Scientist: The target is a coil containing protein from unclassified Caudoviricetes: MKTSHKELLKQLSKDSHDYFEVTEGKHPELVEELNNLIQGEYVQLTINKRCYLVQQDTYDFVGYQTVTFTNLSTTKNLNLSDL

The starting minibinder is: NRLARVFRFIALRNVVRARRHGVRDEEAFFAGLRRDRDVWLRVFRERMSPEEYERMRRIIERNLEEARELWRNPESYSPEFIEYLANNPSFSLQ

Predicted starting complex, target first:
Amino acid sequence: MKTSHKELLKQLSKDSHDYFEVTEGKHPELVEELNNLIQGEYVQLTINKRCYLVQQDTYDFVGYQTVTFTNLSTTKNLNLSDL
Amino acid sequence: NRLARVFRFIALRNVVRARRHGVRDEEAFFAGLRRDRDVWLRVFRERMSPEEYERMRRIIERNLEEARELWRNPESYSPEFIEYLANNPSFSLQ
Repeated sequence: MKTSHKELLKQLSKDSHDYFEVTEGKHPELVEELNNLIQGEYVQLTINKRCYLVQQDTYDFVGYQTVTFTNLSTTKNLNLSDL
Repeated sequence: NRLARVFRFIALRNVVRARRHGVRDEEAFFAGLRRDRDVWLRVFRERMSPEEYERMRRIIERNLEEARELWRNPESYSPEFIEYLANNPSFSLQ
């Protein structure tokens, strides 16, 4: 993956921890790279130490493909088993 | 429940976006949302106990029911919320 695209994903993850998206309209090359990574229905990707569910949006609106990133990582709740 | 709220946001946003882009076939649209649900449920089954999974599954199903209600009766939601869904590409828990 192109270095500028990695930095963009890191910034988006920093700006919105729980969920963010990348659209073909704004970032066509990155969407193509992400489509190549998603070989089935989804992939799990670590960005800024957070595990993201990465999937193509189910709805492709007229040249508007979206790739969504949903944070699967447990947030700051402490588990007793982790102490 | 953070993940359930993220799924709810995505489902409702996709209803608003689909209708604004002229999607008319309700069953075809919801077939797509059910595919998304199935992906999420597989991920949840991998990460949750059976009890947590079943509770989450029920919330996700309720989210799909809410999405169908929005599809059929958008006037039951505030215009401000509809615009938020239509125009926001990101989501943070409050």

Colleague: All structures and binding outcomes here are computed predictions, not measurements.

Scientist: What does the binder mutation H21→R do to complex formation?

Colleague: It is predicted to leave it about unchanged, so the starting design remains the parent. In helix 1, H21 rests against target F61, while arginine instead forms a salt bridge with target D60. The trade appears even.

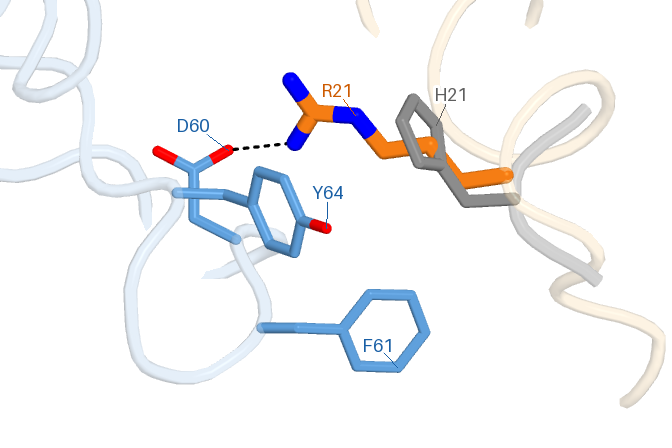
H21→R near target D60, F61 and Y64, with the old side chain gray, the new one orange and target residues blue. Throughout, dashed lines are the polar contacts of just the one model drawn; some don't hold up in repeat predictions, and the text doesn't count them.

Scientist: Does R17→Y/R47→L make the binder stick better?

Colleague: No, predicted binding is worse. R17 pairs with target E21 and lies against target F61, whereas tyrosine contacts target V62. In helix 2, L47 still touches target L72 but cannot make arginine's hydrogen bond to its backbone. Either polar loss could contribute.

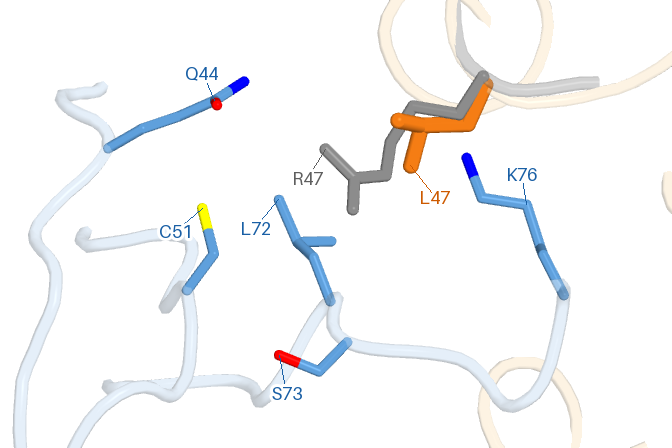
R47→L near target L72, S73 and K76.

Scientist: Would N14→R be preferred over the parent?

Colleague: Yes, it is predicted to bind better and becomes the parent. This helix 1 position stays against target Y59 but loses its hydrogen bond to target D57. The binder's tail loop gains hydrogen bonds from P89 and S90 to target E21 and S16, respectively. A positive charge may suit this acidic neighbourhood, though R14's own contacts don't explain the gain.

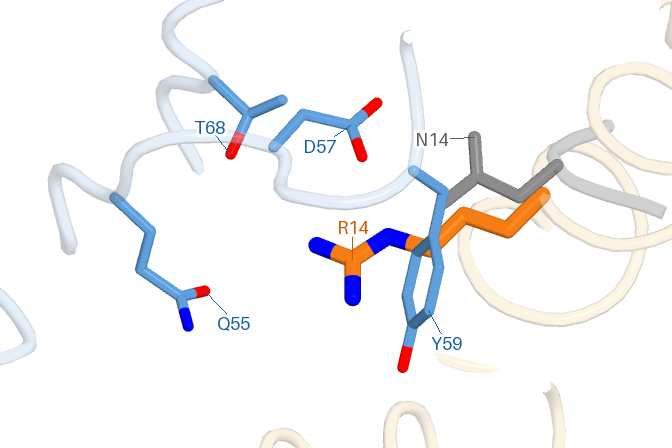
N14→R near target Q55, D57 and Y59.

Scientist: Is R13→Y/V39→I likely to hurt the interaction?

Colleague: No, it is expected to stay about the same, and neither mutation is kept. Y13 replaces a salt bridge to target E21 with a hydrogen bond and packing, which may compensate. In helix 2, I39 meets target E41 and Y42 just as valine does.

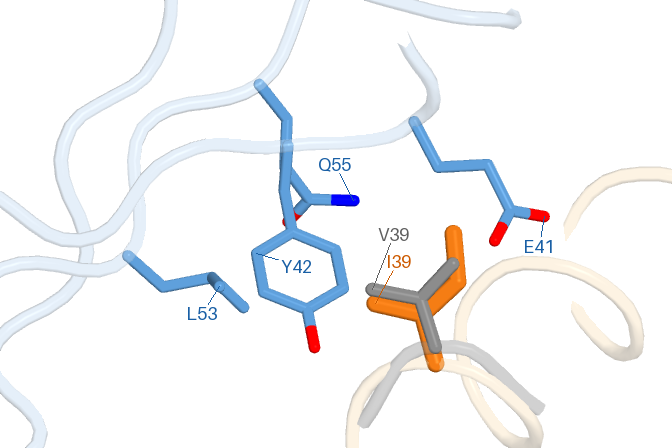
V39→I near target E41, Y42 and L53.

Scientist: How does R2→S/L33→W/F91→K affect complex formation?

Colleague: It is predicted to be disfavoured. At the start of helix 1, serine loses R2's salt bridge to target D18 and hydrogen bond to target N71. In the tail, lysine loses F91's packing against target Y19 and its backbone pairing with target D18 and Y19. W33 retains a backbone hydrogen bond to target Y59, so the other two mutations are likelier causes.

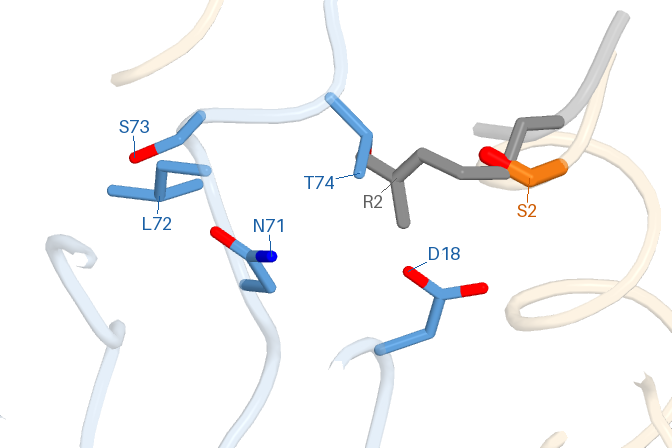
R2→S near target D18, N71 and T74.

Scientist: Does R2→Y/V6→I/F91→M improve binding?

Colleague: No, predicted binding stays roughly level, and the parent stands. Y2 hydrogen bonds to target D18 and N71 without the salt bridge. I6 reaches beyond target D18 to target Y19 and T70. M91 preserves phenylalanine's backbone pairing and contact with target Y19, suggesting another hydrophobic side chain can serve there.

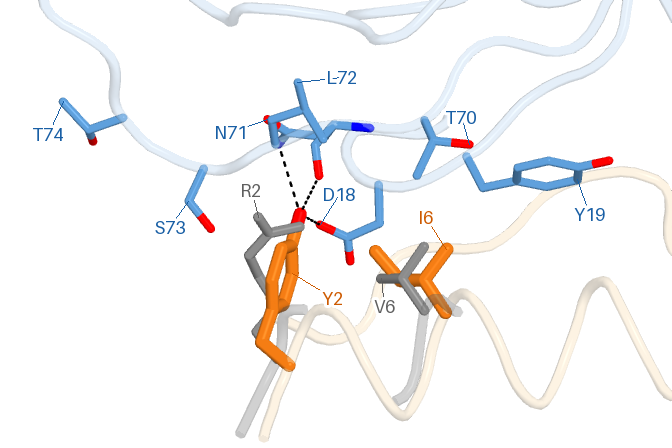
R2→Y/V6→I near target D18, Y19, T70 and N71.

Scientist: Would P89→T engage the target better than the parent?

Colleague: No, neither is predicted to bind better, so proline stays. Both tail residues lie against target E21 and share a backbone hydrogen bond with it, a bond that needs no particular side chain.

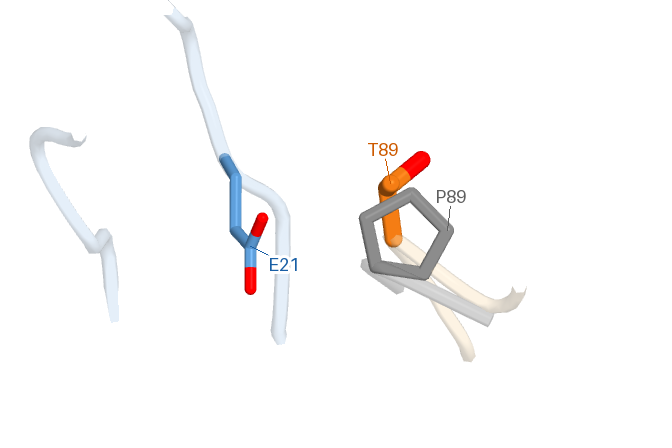
P89→T near target E21.

Scientist: Is G32→K/P89→G likely to weaken the interaction?

Colleague: No, it is predicted to help, and both mutations carry forward. In helix 2, G32 only grazes target Y59, while K32 packs against it and makes a backbone hydrogen bond to it. Binder D36 also gains a hydrogen bond to that tyrosine. G89 keeps the backbone bond to target E21 but loses the packing. Lysine's long hydrocarbon stem may suit the aromatic ring, though neither mutation is tested alone.

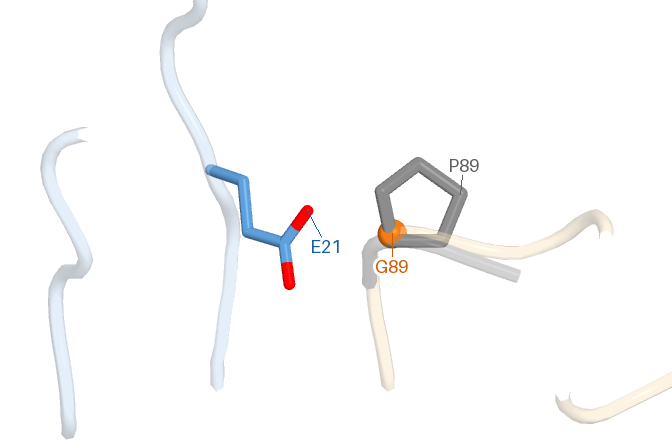
P89→G near target E21.

Scientist: What is the outlook for complex formation with I10→L/V39→I/I82→L?

Colleague: It is predicted to be favoured, making this design the parent. L10 stays against target Y19, I39 adds contact with target L53, and position 82, in helix 4, has no lasting target contact either way. Binder R17 also regains its salt bridge to target E21. Fuller hydrophobic packing at 39 is plausible, but V39→I also appears in an earlier neutral design, so the credit is uncertain.

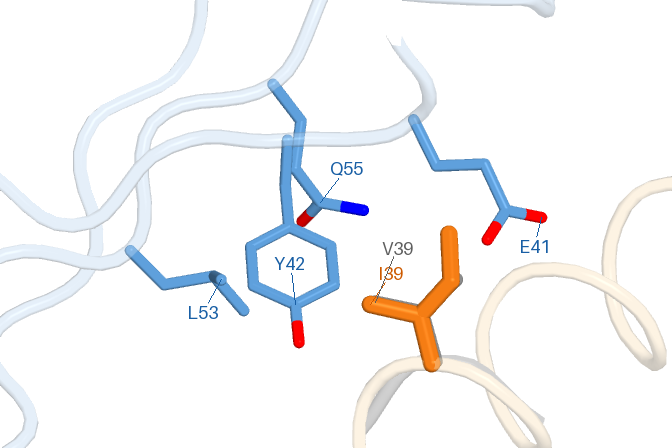
V39→I near target E41, Y42, L53 and Q55.

Scientist: Does A18→Y/K32→I/W40→N make the binder hold more tightly?

Colleague: No, predicted binding is far worse. W40 lies against target L53 and T70, a surface that small, polar asparagine hardly reaches. I32 loses hydrogen bonds to target T58 and Y59, and Y18 exchanges alanine's contact with target F61 for target D57 and Y59. Removing the large ring may be costly, but all three could contribute.

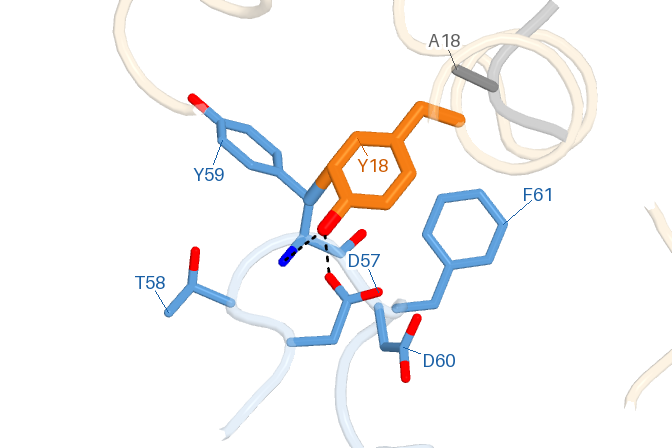
A18→Y near target D57, Y59 and F61.

Scientist: Would I39→Y be preferred over the parent?

Colleague: No, the parent is predicted to bind far better. Isoleucine touches target E41, Y42 and L53, and tyrosine keeps only Y42. Binder A18 and H21 also lose target F61, suggesting that the bulky ring fits poorly and shifts the binder.

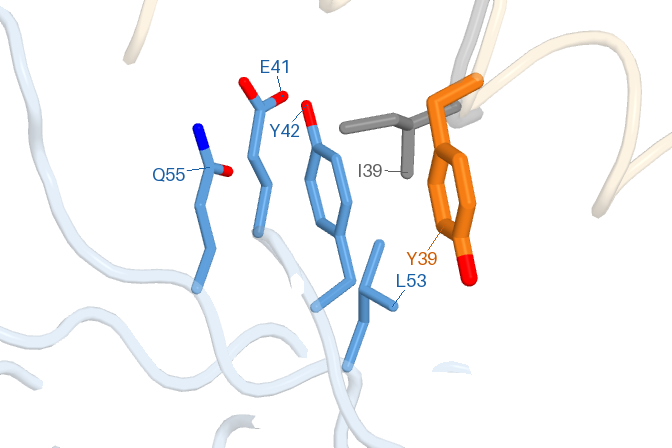
I39→Y near target E41, Y42 and L53.

Scientist: Is R2→Y/G89→P likely to hurt the interaction?

Colleague: Yes, the predicted loss is large. Y2 trades the salt bridge to target D18 for packing and hydrogen bonds to the backbone of target D18 and N71. Position 89 only skims the target either way, while binder H21 loses target F61 and binder K32 loses its bond to target T58. Y2 and P89 coexist in an earlier neutral design, so the cost probably depends on the surrounding sequence.

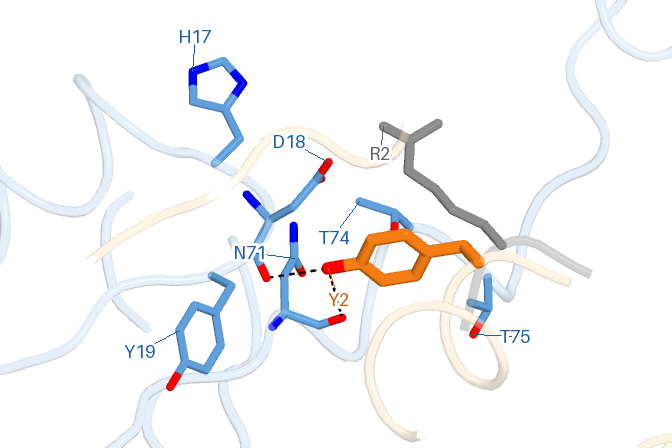
R2→Y near target D18, N71 and T74.

Scientist: What does V6→I/F9→Y/L93→P do to complex formation?

Colleague: It is predicted to be disfavoured. I6 adds contact with target Y19 and T70, and position 9 has no steady partner before or after. P93 loses leucine's backbone hydrogen bond to target D18, and binder F91 loses its backbone pairing with that residue too. Proline, rigid and lacking an amide hydrogen, may unsettle the tail.

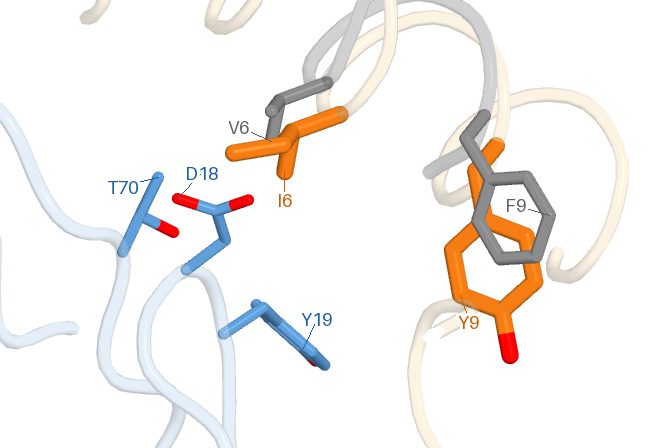
V6→I/F9→Y near target D18, Y19 and T70.

Scientist: Does R2→Q make the binder stick better?

Colleague: No, it worsens predicted binding. Glutamine still touches target T74, but the salt bridge to target D18 becomes a plain hydrogen bond. With no other contact changing, the positive charge appears to matter.

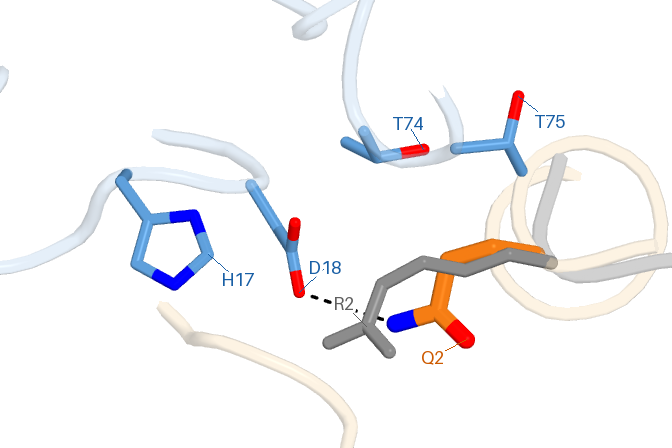
R2→Q near target D18 and T74.

Scientist: Would L10→F/R17→P be preferred for engaging the target?

Colleague: No, the parent is expected to bind far better. Its L10 contacts target Y19, and its R17 contacts target E21 and F61. The new design cannot be placed reliably on the target, so its contacts are unknown. Proline removes a charge and may distort helix 1, while phenylalanine may crowd the interface.

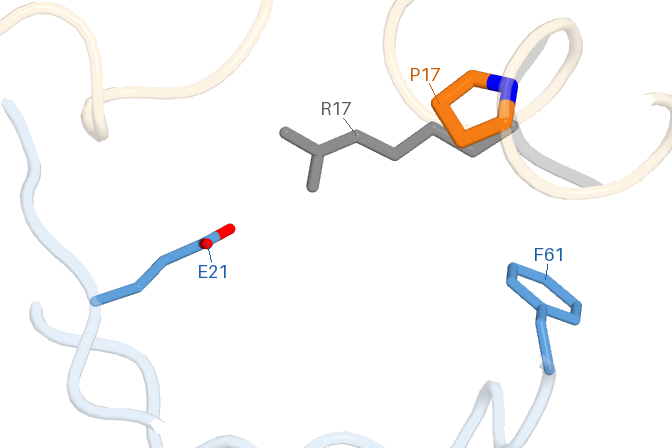
R17→P near target E21 and F61, with the variant overlaid on the parent's pose.

Scientist: Is L3→S/R47→D likely to harm binding?

Colleague: No, predicted binding is about the same, and the parent is retained. S3 gives up leucine's packing against target L72. D47 also leaves that residue, but contacts target T74 and hydrogen bonds to target T75. It removes a positive charge near target K76 as well, so gains may offset losses.

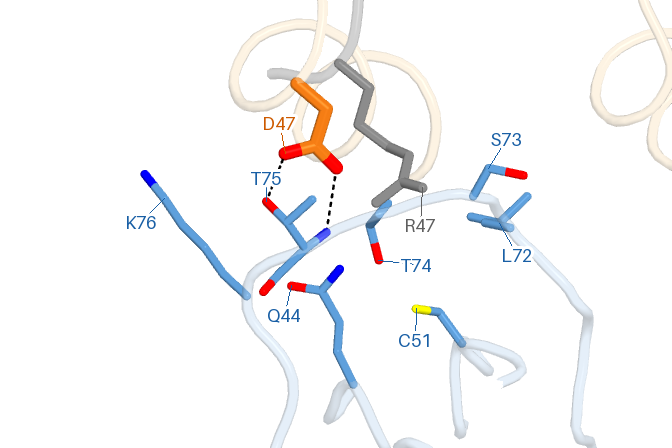
R47→D near target L72, T74, T75 and K76.

Scientist: Which design is best overall?

Colleague: The one carrying I10→L/N14→R/G32→K/V39→I/I82→L/P89→G, which has a confidently modelled interface and is predicted to bind far better than the start: NRLARVFRFLALRRVVRARRHGVRDEEAFFAKLRRDRDIWLRVFRERMSPEEYERMRRIIERNLEEARELWRNPESYSPEFLEYLANNGSFSLQ

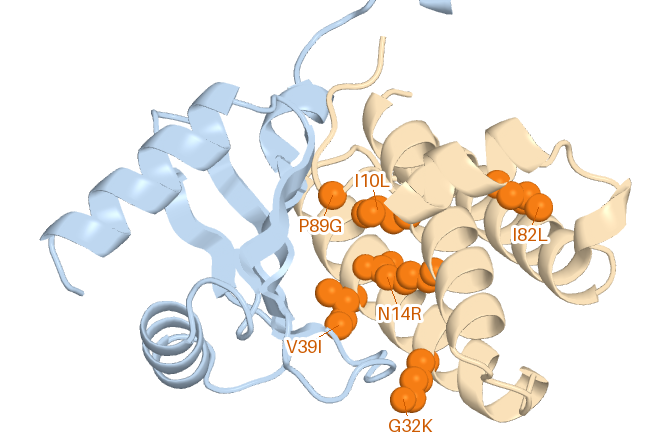
The final complex, with the target pale blue, the binder pale orange and side chains that differ from the start as orange spheres.

Scientist: What does this target want from a binder?

Colleague: The predictions favour positive side chains facing its acidic residues. The clearest case is binder R2 at target D18. In the best design, binder R13 and R17 also pair with target E21, and binder R42 with target E41. Arginine is preferred over asparagine at binder position 14, where it joins binder K32 against target Y59.

They also favour well-fitted hydrophobic packing, with binder I39 and W40 on the patch formed by target Y42, L53 and T70, and binder L10 and F91 on target Y19. The binder's tail adds backbone hydrogen bonds to target D18 and Y19. Binder positions 21 and 47 appear more tolerant.

The predictions argue most directly against glutamine at binder position 2 and tyrosine at 39. Asparagine at 40, lysine at 91 and proline at 17 or 93 also look worth avoiding, though each appears only alongside other mutations.